Mutating a nanobody against a Mammaliicoccus sciuri protein

The target is a nuclease-related domain-containing protein from Mammaliicoccus sciuri.

Target sequence: MNKIEYISYLKAIEGRTNLNIDQRKELYINQTGLEGEMYFKAILDTIVDVQYLYNLEIGTSNHIQIDFLVVSSSKIYIFEVKHYTGDWYFEEEYIKCTNSLRYPSPHIQVNKIENNIQSIVNTHNIPREIETFIIFTNSHFNLHGKRPLNQAILLPQELSRVPHLIDTNNQEANQEILNIFKQYESIYSTFYQKDINILEDQVASGLRCPNCRKLFTIVFKKTNITIDVVTVEKI

Starting nanobody, numbered sequentially along the chain: DVQLQASGGGSVQAGGSLRLSCVASQNLLSLKSMGWYRQVPGSQRERVALIQGETIDYAGSVEGRFTISRDNAKNSIYLQMNNLKPEDSAVYYCRAHKQLFYWGQGTQVTVSS

Co-folded model of the target and the binder:
Amino acid sequence: MNKIEYISYLKAIEGRTNLNIDQRKELYINQTGLEGEMYFKAILDTIVDVQYLYNLEIGTSNHIQIDFLVVSSSKIYIFEVKHYTGDWYFEEEYIKCTNSLRYPSPHIQVNKIENNIQSIVNTHNIPREIETFIIFTNSHFNLHGKRPLNQAILLPQELSRVPHLIDTNNQEANQEILNIFKQYESIYSTFYQKDINILEDQVASGLRCPNCRKLFTIVFKKTNITIDVVTVEKI
Amino acid sequence: DVQLQASGGGSVQAGGSLRLSCVASQNLLSLKSMGWYRQVPGSQRERVALIQGETIDYAGSVEGRFTISRDNAKNSIYLQMNNLKPEDSAVYYCRAHKQLFYWGQGTQVTVSS
Repeated sequence: MNKIEYISYLKAIEGRTNLNIDQRKELYINQTGLEGEMYFKAILDTIVDVQYLYNLEIGTSNHIQIDFLVVSSSKIYIFEVKHYTGDWYFEEEYIKCTNSLRYPSPHIQVNKIENNIQSIVNTHNIPREIETFIIFTNSHFNLHGKRPLNQAILLPQELSRVPHLIDTNNQEANQEILNIFKQYESIYSTFYQKDINILEDQVASGLRCPNCRKLFTIVFKKTNITIDVVTVEKI
Repeated sequence: DVQLQASGGGSVQAGGSLRLSCVASQNLLSLKSMGWYRQVPGSQRERVALIQGETIDYAGSVEGRFTISRDNAKNSIYLQMNNLKPEDSAVYYCRAHKQLFYWGQGTQVTVSS
């Protein structure tokens, strides 16, 4: 199951079964992550003929997932997307939100990704340097404190710089490079199936309200028009 | 993968017209863009015309003489080439952009003076 299919599955079962706290957090994290990724994807797609792979999963000795791998005439860009909101602080190995538990720094995650991509670049003698960015897409994200020394970061207001980084020259050579990375793509995802095990008989059926997404228990047919409008109050 | 079949090339005298066609194996609405490119031996491919969403772009050398169009029902794009010049002689390729670029086999256009 790929990422989009997994999120569609989670949305389809929302409110049809009793999700525990961890499953609800997983749904929220994946929906929020997808929102940030789709926002950044729209920025990339403003670049006519931009050449990139989205949500690339590489199944080598170190299984990794890459949000965006973009190829230009001079560089391979790796973009790691975070859609955090509120006030955040970088520490050496952690990022933290006010009054929250610490999370591993995105810097650690992107270093693992860059090392795996560099290994492929070396194996195939790809004549491109790698530049890795951590980008924040939520307009209500505020970063405080010192930034990590050796990590490129783009804040929400800086994302307009991205189209100016990426040229579309040497398209044939760039496509050959993307084809190389595509050959390393895993045939199955290990990131999106692991944590939800819901039995089919535990899933409620029924129509959803298109506005509030709550399930309806009763469907009415009208004699002249078969369009049924069921409000939350009728459940 | 997207498979593309181009046709409609041929020989014509300067000032004449040709219409190129390209049929895609997939719905055109699933693609980021489609376009026409041309190549003279020993040179790089150059873009002639591009449709991206509702935006159409032409190379300066063909603007006003060439018209790109699409028919979503037939999964096809077209290039109407009017007032042809000897400089327009090339192999013409259609291209689809989905995740990667996909190319047709090309069709020869020859304009004699």

Every structure and effect described here comes from a computational prediction, not from a measurement.

The first design mutates H to N at position 97 in the nanobody's CDR3, where the histidine rests against target D49 and hydrogen bonds to the backbone of target V50. Predicted binding is greatly reduced. No reliable complex emerges, which suggests that the smaller amide cannot replace the ring in this setting. The starting nanobody remains the parent sequence, on which the next design is built.

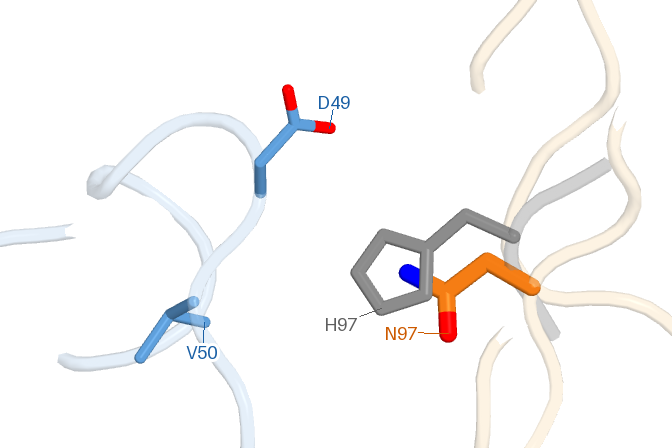
H to N at position 97, with the old side chain in gray, the new one in orange, and target D49 and V50 in blue. Here and below, any dashes link polar atoms that lie close in one sampled model; the discussion ignores those that don't recur across predictions.

The next design combines K to R at position 32, R to F at 95 and F to M at 101. In CDR1, K32 forms a salt bridge with target D45 and a hydrogen bond to target Y52. In CDR3, R95 pairs with target D49, while F101 lies against target D49, Q51, Q171 and Q175. Predicted affinity decreases sharply, and the nanobody's placement becomes uncertain. Losing a salt bridge and a broad aromatic contact could each be costly, but their effects cannot be separated.

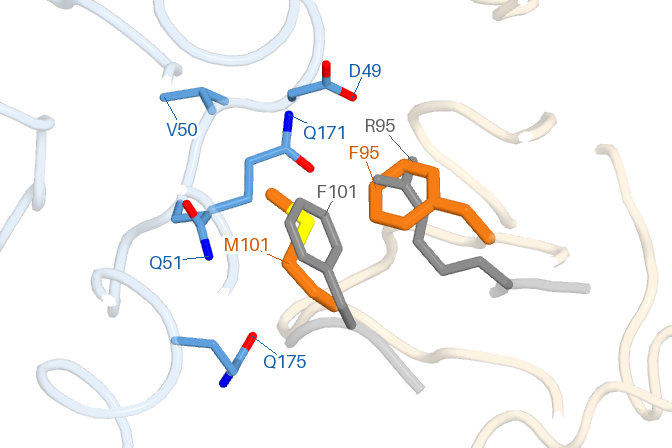
F to M at 101 and R to F at 95, with target D49, Q51, Q171 and Q175.

In CDR2, Q to K at position 52 replaces a glutamine that only grazes target D45 and V48. Predicted binding is much weaker. A lysine might seem suited to the nearby aspartate, but there is no dependable structure to show why it fares poorly.

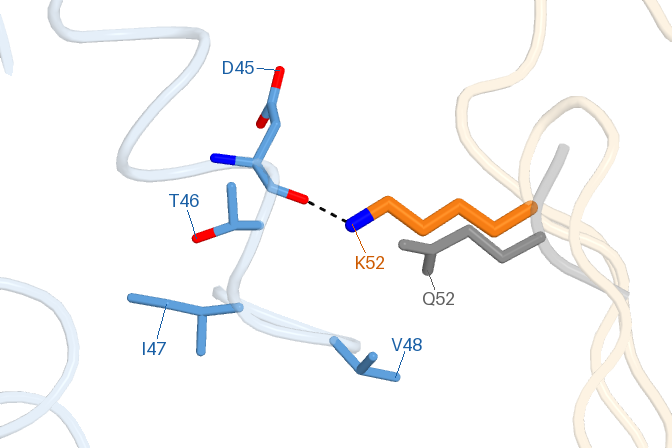
Q to K at 52, beside target D45, T46, I47 and V48.

Q to H at position 52 replaces the same loosely engaged glutamine. Predicted binding is improved, and this design becomes the parent sequence. The histidine settles against target V48, so its flat ring probably offers the valine a better packing surface than flexible glutamine or lysine does.

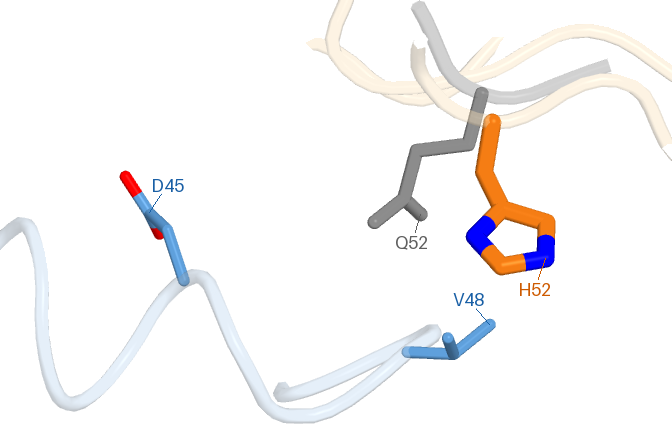
Q to H at 52, with target D45 and V48.

With nanobody H52 in place, H to N at position 97 is tried again, removing the ring that touches target D49 and bonds to the V50 backbone. The mutation is predicted to diminish binding severely. Once more, no trustworthy complex results, so the CDR2 change has not made H97 dispensable.

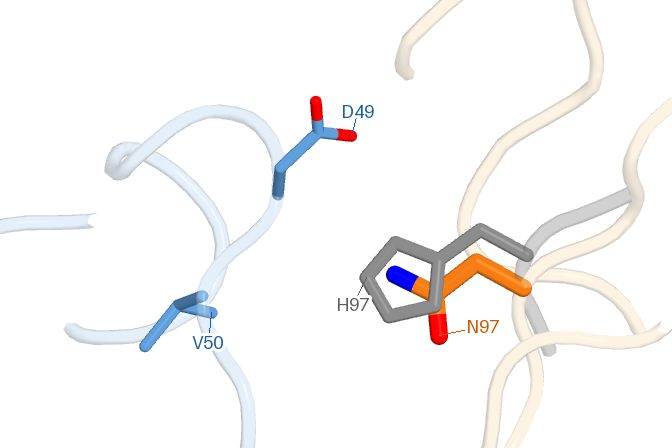
H to N at 97, near target D49 and V50.

Another design brings together K to S at position 32, D to E at 57 and Q to G at 99. Nanobody K32 bonds to target D45 and Y52 but also sits near the like charge of target K41. D57 in CDR2 has no consistent contact, and Q99 in CDR3 leans on target L53. Predicted affinity increases, and all three mutations enter the parent sequence.

Nanobody S32 now fits against target D45, E57 still lacks a steady partner, and G99 forms a backbone-to-backbone hydrogen bond with target Y52. Elsewhere, nanobody H52 gains a hydrogen bond to the target's D45 backbone and contact with T46. Nanobody H97 adds packing against target V50, while F101 loses its packing against target Q175. Smaller side chains may relieve charge repulsion and let the loops settle closer, though no single mutation can be credited.

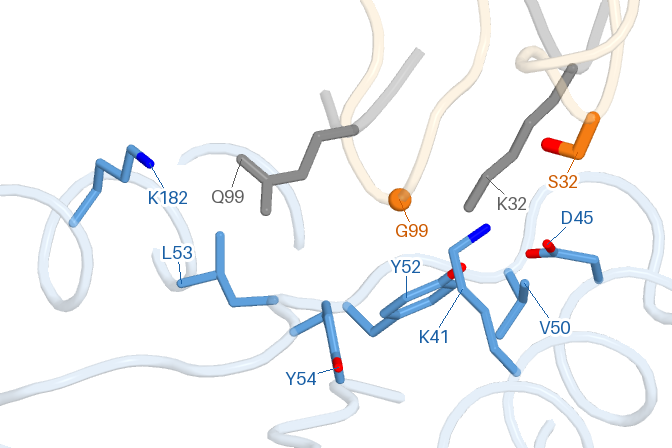
Q to G at 99 and K to S at 32, with target K41, D45, Y52 and L53.

S to D at position 32 then replaces the serine lying against target D45. Predicted binding is far weaker. The aspartate makes a salt bridge with target K41, but also brings a negative charge close to D45. With opposite charges side by side on the target, either charge on the nanobody meets a repelling neighbor, which may be why neutral serine suits this spot.

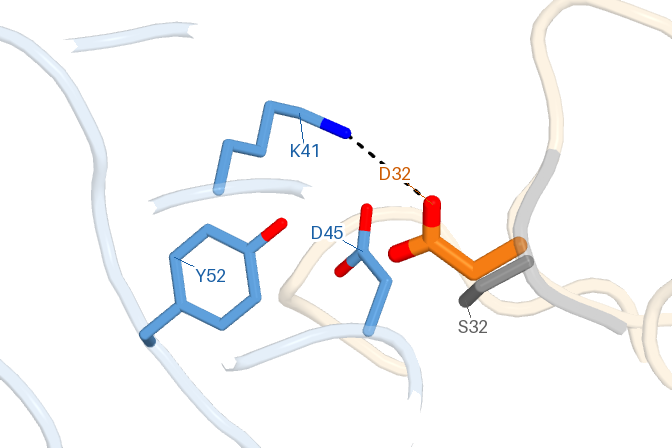
S to D at 32, with target K41, D45 and Y52.

The following design returns to H to N at position 97. Here the histidine contacts target D49 and V50 and hydrogen bonds to the V50 backbone. This time the mutation is predicted to boost binding, and it joins the parent sequence. Asparagine keeps the hydrogen bond while giving up the packing, so the contacts alone do not explain the gain. Perhaps the mutations at 32, 57 and 99 reseat CDR3 so that a smaller residue fits. The same mutation can thus have opposite effects in different backgrounds.

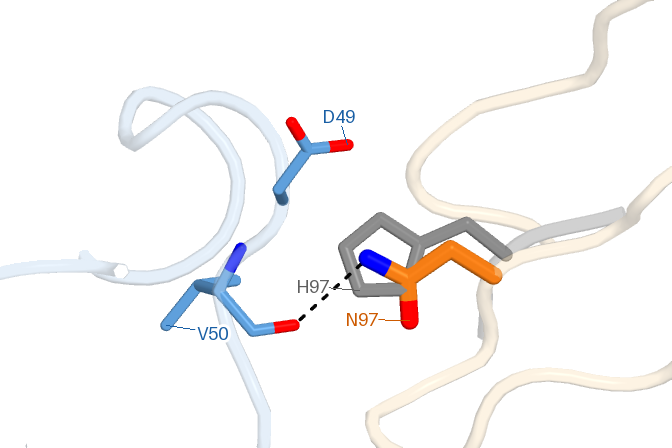
H to N at 97, alongside target D49 and V50.

L to M at position 50 alters a CDR2 residue that just brushes target V48. Predicted binding is essentially unchanged, and the parent sequence keeps leucine. Methionine makes only glancing contact with target V48 and D49, suggesting that neither side chain contributes much.

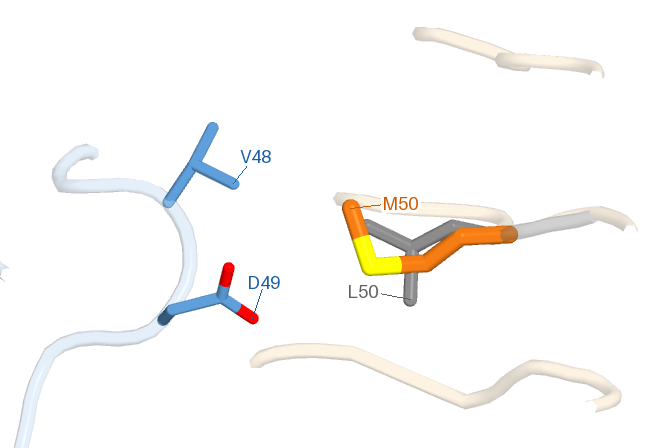
L to M at 50, with target V48 and D49.

Within CDR3, the next mutations are N to V at position 97, L to N at 100 and F to H at 101. N97 bonds to the target's V50 backbone, L100 nestles against target L53 and L178, and F101 covers target D49, Q51 and Q171. Predicted affinity decreases steeply, with no credible bound arrangement. Valine has no side-chain hydrogen bond to offer, and asparagine is a poor partner for two leucines, but any of the three mutations could be responsible.

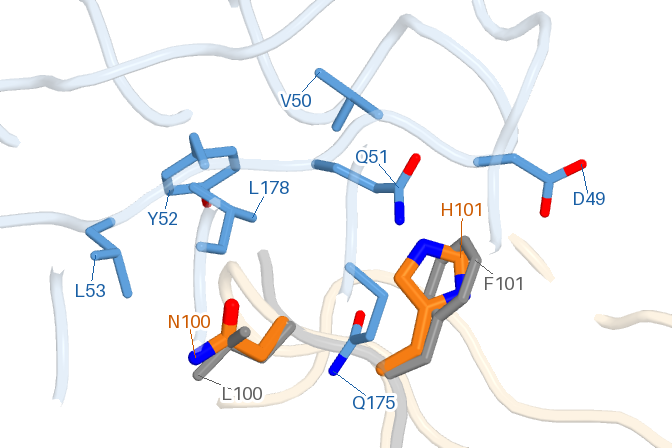
F to H at 101 and L to N at 100, overlaid on the parent's pose with target D49, Q51, L53, Q175 and L178.

A further design combines S to G at position 32, R to Y at 95 and L to V at 100. The old residues supply, respectively, contact with target D45, the salt bridge to target D49, and packing against target L53 and L178. Predicted binding is heavily reduced, and the complex cannot be modelled with confidence. Both designs that remove nanobody R95 fare badly, hinting that its charge matters, although neither changes it alone.

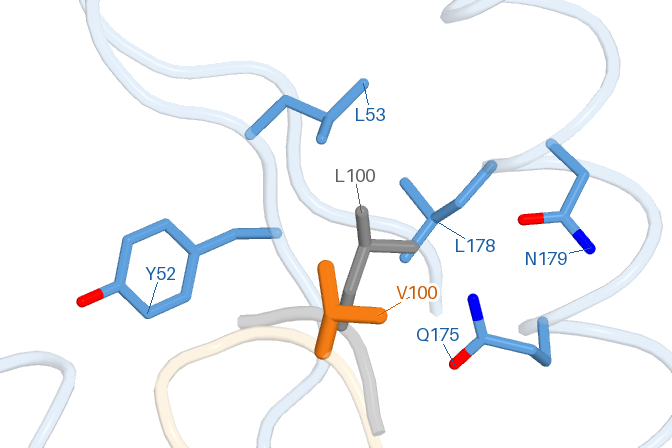
L to V at 100, with target Y52, L53, Q175, L178 and N179.

G to Q at position 99 restores the starting residue where glycine bonds, backbone to backbone, with target Y52. Predicted binding is much weaker. Glutamine retains that bond and even adds packing against Y52, so lost contacts are not the explanation. Glycine may permit a loop shape that is strained with a larger residue. This single reversal does show that G99 matters in the present parent sequence.

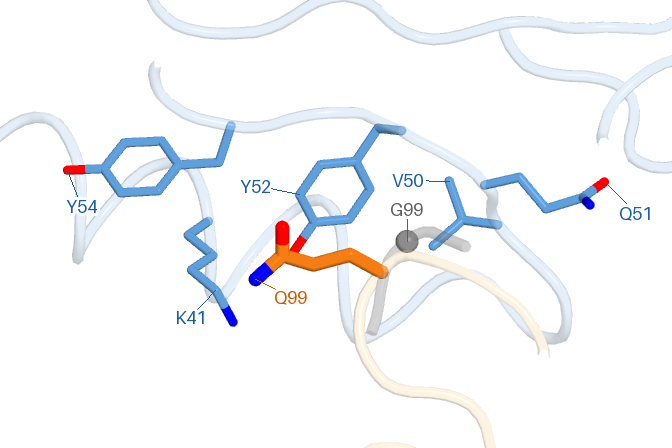
G to Q at 99, with target K41, V50, Q51, Y52 and Y54.

Next come H to F at position 52, L to F at 100 and F to Y at 101. Nanobody H52 bonds to the target's D45 backbone and touches T46 and V48. L100 meets target L53 and L178, and F101 lies over target D49, Q51 and Q171. Together, the mutations are predicted to diminish binding greatly.

Nanobody F52 loses the hydrogen bond but touches target T46, I47 and V48. F100 extends its reach to target Q175, N179 and K182, and Y101 adds hydrogen bonds to target Q171 and the D49 backbone. Added contacts evidently do not guarantee a better prediction. The lost bond at 52 or the extra bulk in CDR3 may outweigh them.

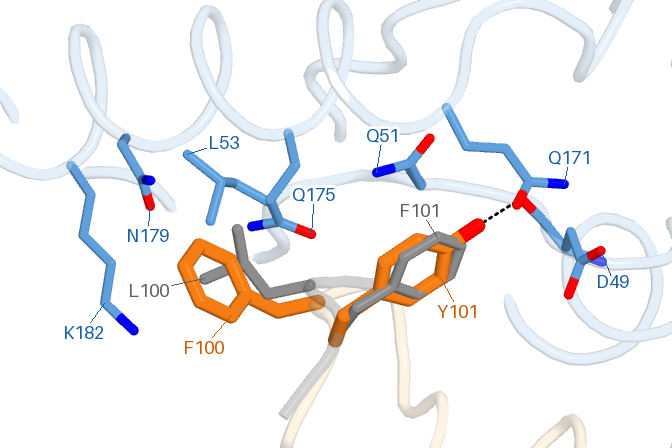
F to Y at 101 and L to F at 100, with target D49, L53, Q171, Q175, N179 and K182.

H to D at position 52 changes only the histidine that engages the target's D45 backbone, T46 and V48. Predicted affinity decreases by a wide margin, leaving no well-defined complex. Aspartate cannot donate a hydrogen bond to a backbone carbonyl, and it is probably repelled by target D45.

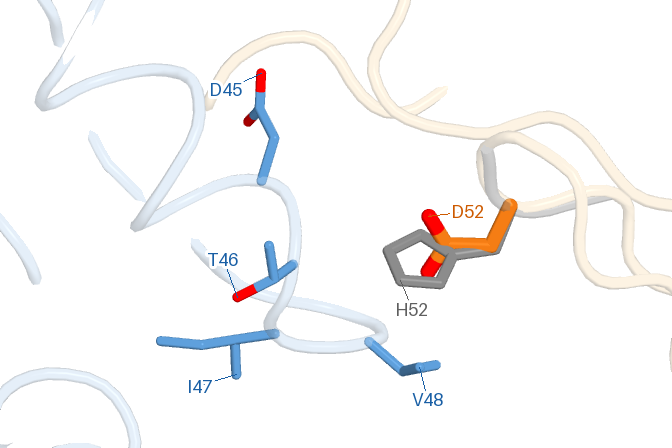
H to D at 52, overlaid on the parent's pose with target D45, T46, I47 and V48.

N to S at position 97 shortens the side chain that bonds to the backbone of target V50. Predicted binding is about the same, and asparagine stays. Serine only skims V50, so this hydrogen bond appears dispensable in the current background, where small size may count for more.

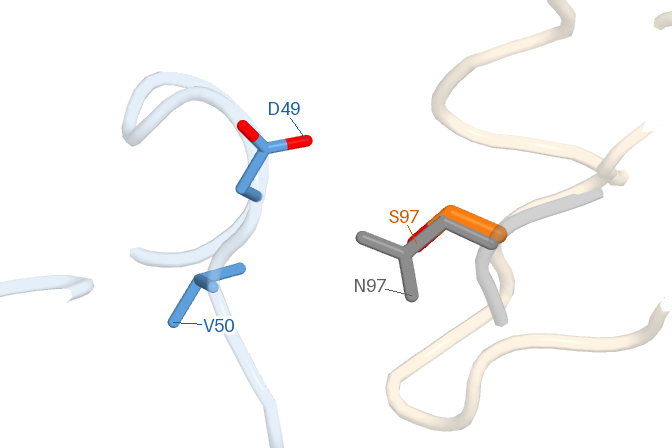
N to S at 97, with target D49 and V50.

H to N at position 52 puts an amide in place of the ring that contacts target D45, T46 and V48. Predicted affinity hardly changes, and the parent sequence retains histidine. Asparagine loses the T46 contact but preserves the D45 backbone bond and the V48 packing. Comparison with aspartate suggests that a neutral hydrogen bond donor matters more here than a ring.

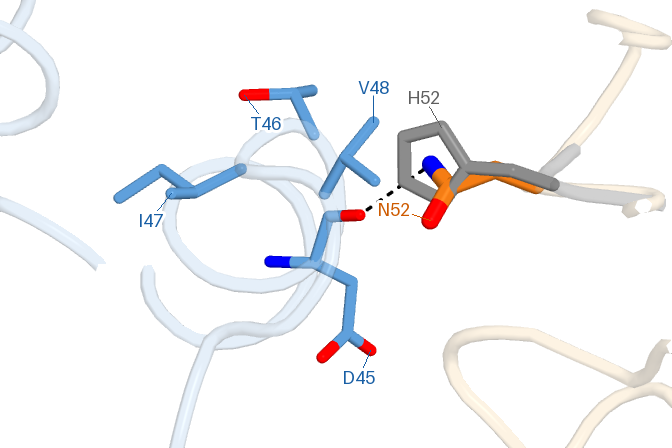
H to N at 52, with target D45, T46, I47 and V48.

The best design overall carries K to S at position 32, Q to H at 52, D to E at 57, H to N at 97 and Q to G at 99. Its predicted binding is far stronger than that of the starting nanobody, and its interface is modelled with confidence.

Final sequence: DVQLQASGGGSVQAGGSLRLSCVASQNLLSLSSMGWYRQVPGSQRERVALIHGETIEYAGSVEGRFTISRDNAKNSIYLQMNNLKPEDSAVYYCRANKGLFYWGQGTQVTVSS

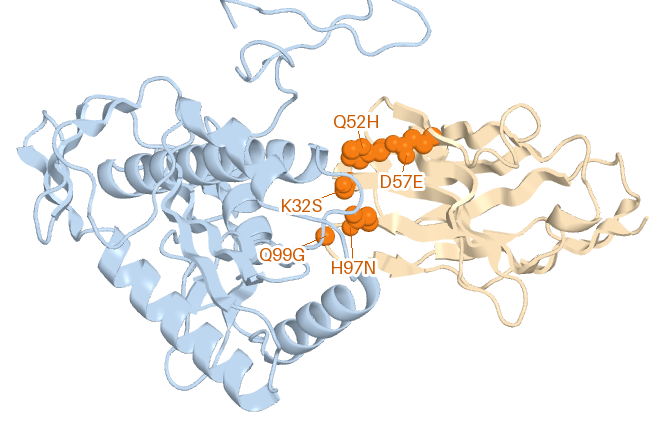
The final complex, with the target in pale blue, the nanobody in pale orange, and side chains that differ from the start as orange spheres.

Against this target, the predictions favor a binder that follows the stretch from target D45 to L53 and reaches the helix bearing Q171, Q175 and L178. Nanobody R47, in the framework, and R95 both form salt bridges with target D49. Nanobody L100 provides hydrophobic packing against target L53 and L178, while F101 covers target D49, Q51 and Q171 and bonds to Q175 through its own backbone. These residues look worth keeping, although R47 is never mutated and the others change only in combination.

Around them, the predictions favor compact, uncharged residues on the nanobody: serine at 32, a donor such as histidine or asparagine at 52, and glycine at 99, whose backbone pairs with target Y52. Asparagine or serine suits position 97 once S32, E57 and G99 are present. The predictions disfavor aspartate at 32, either charge at 52, a return to glutamine at 99, and enlarging 52, 100 and 101 together.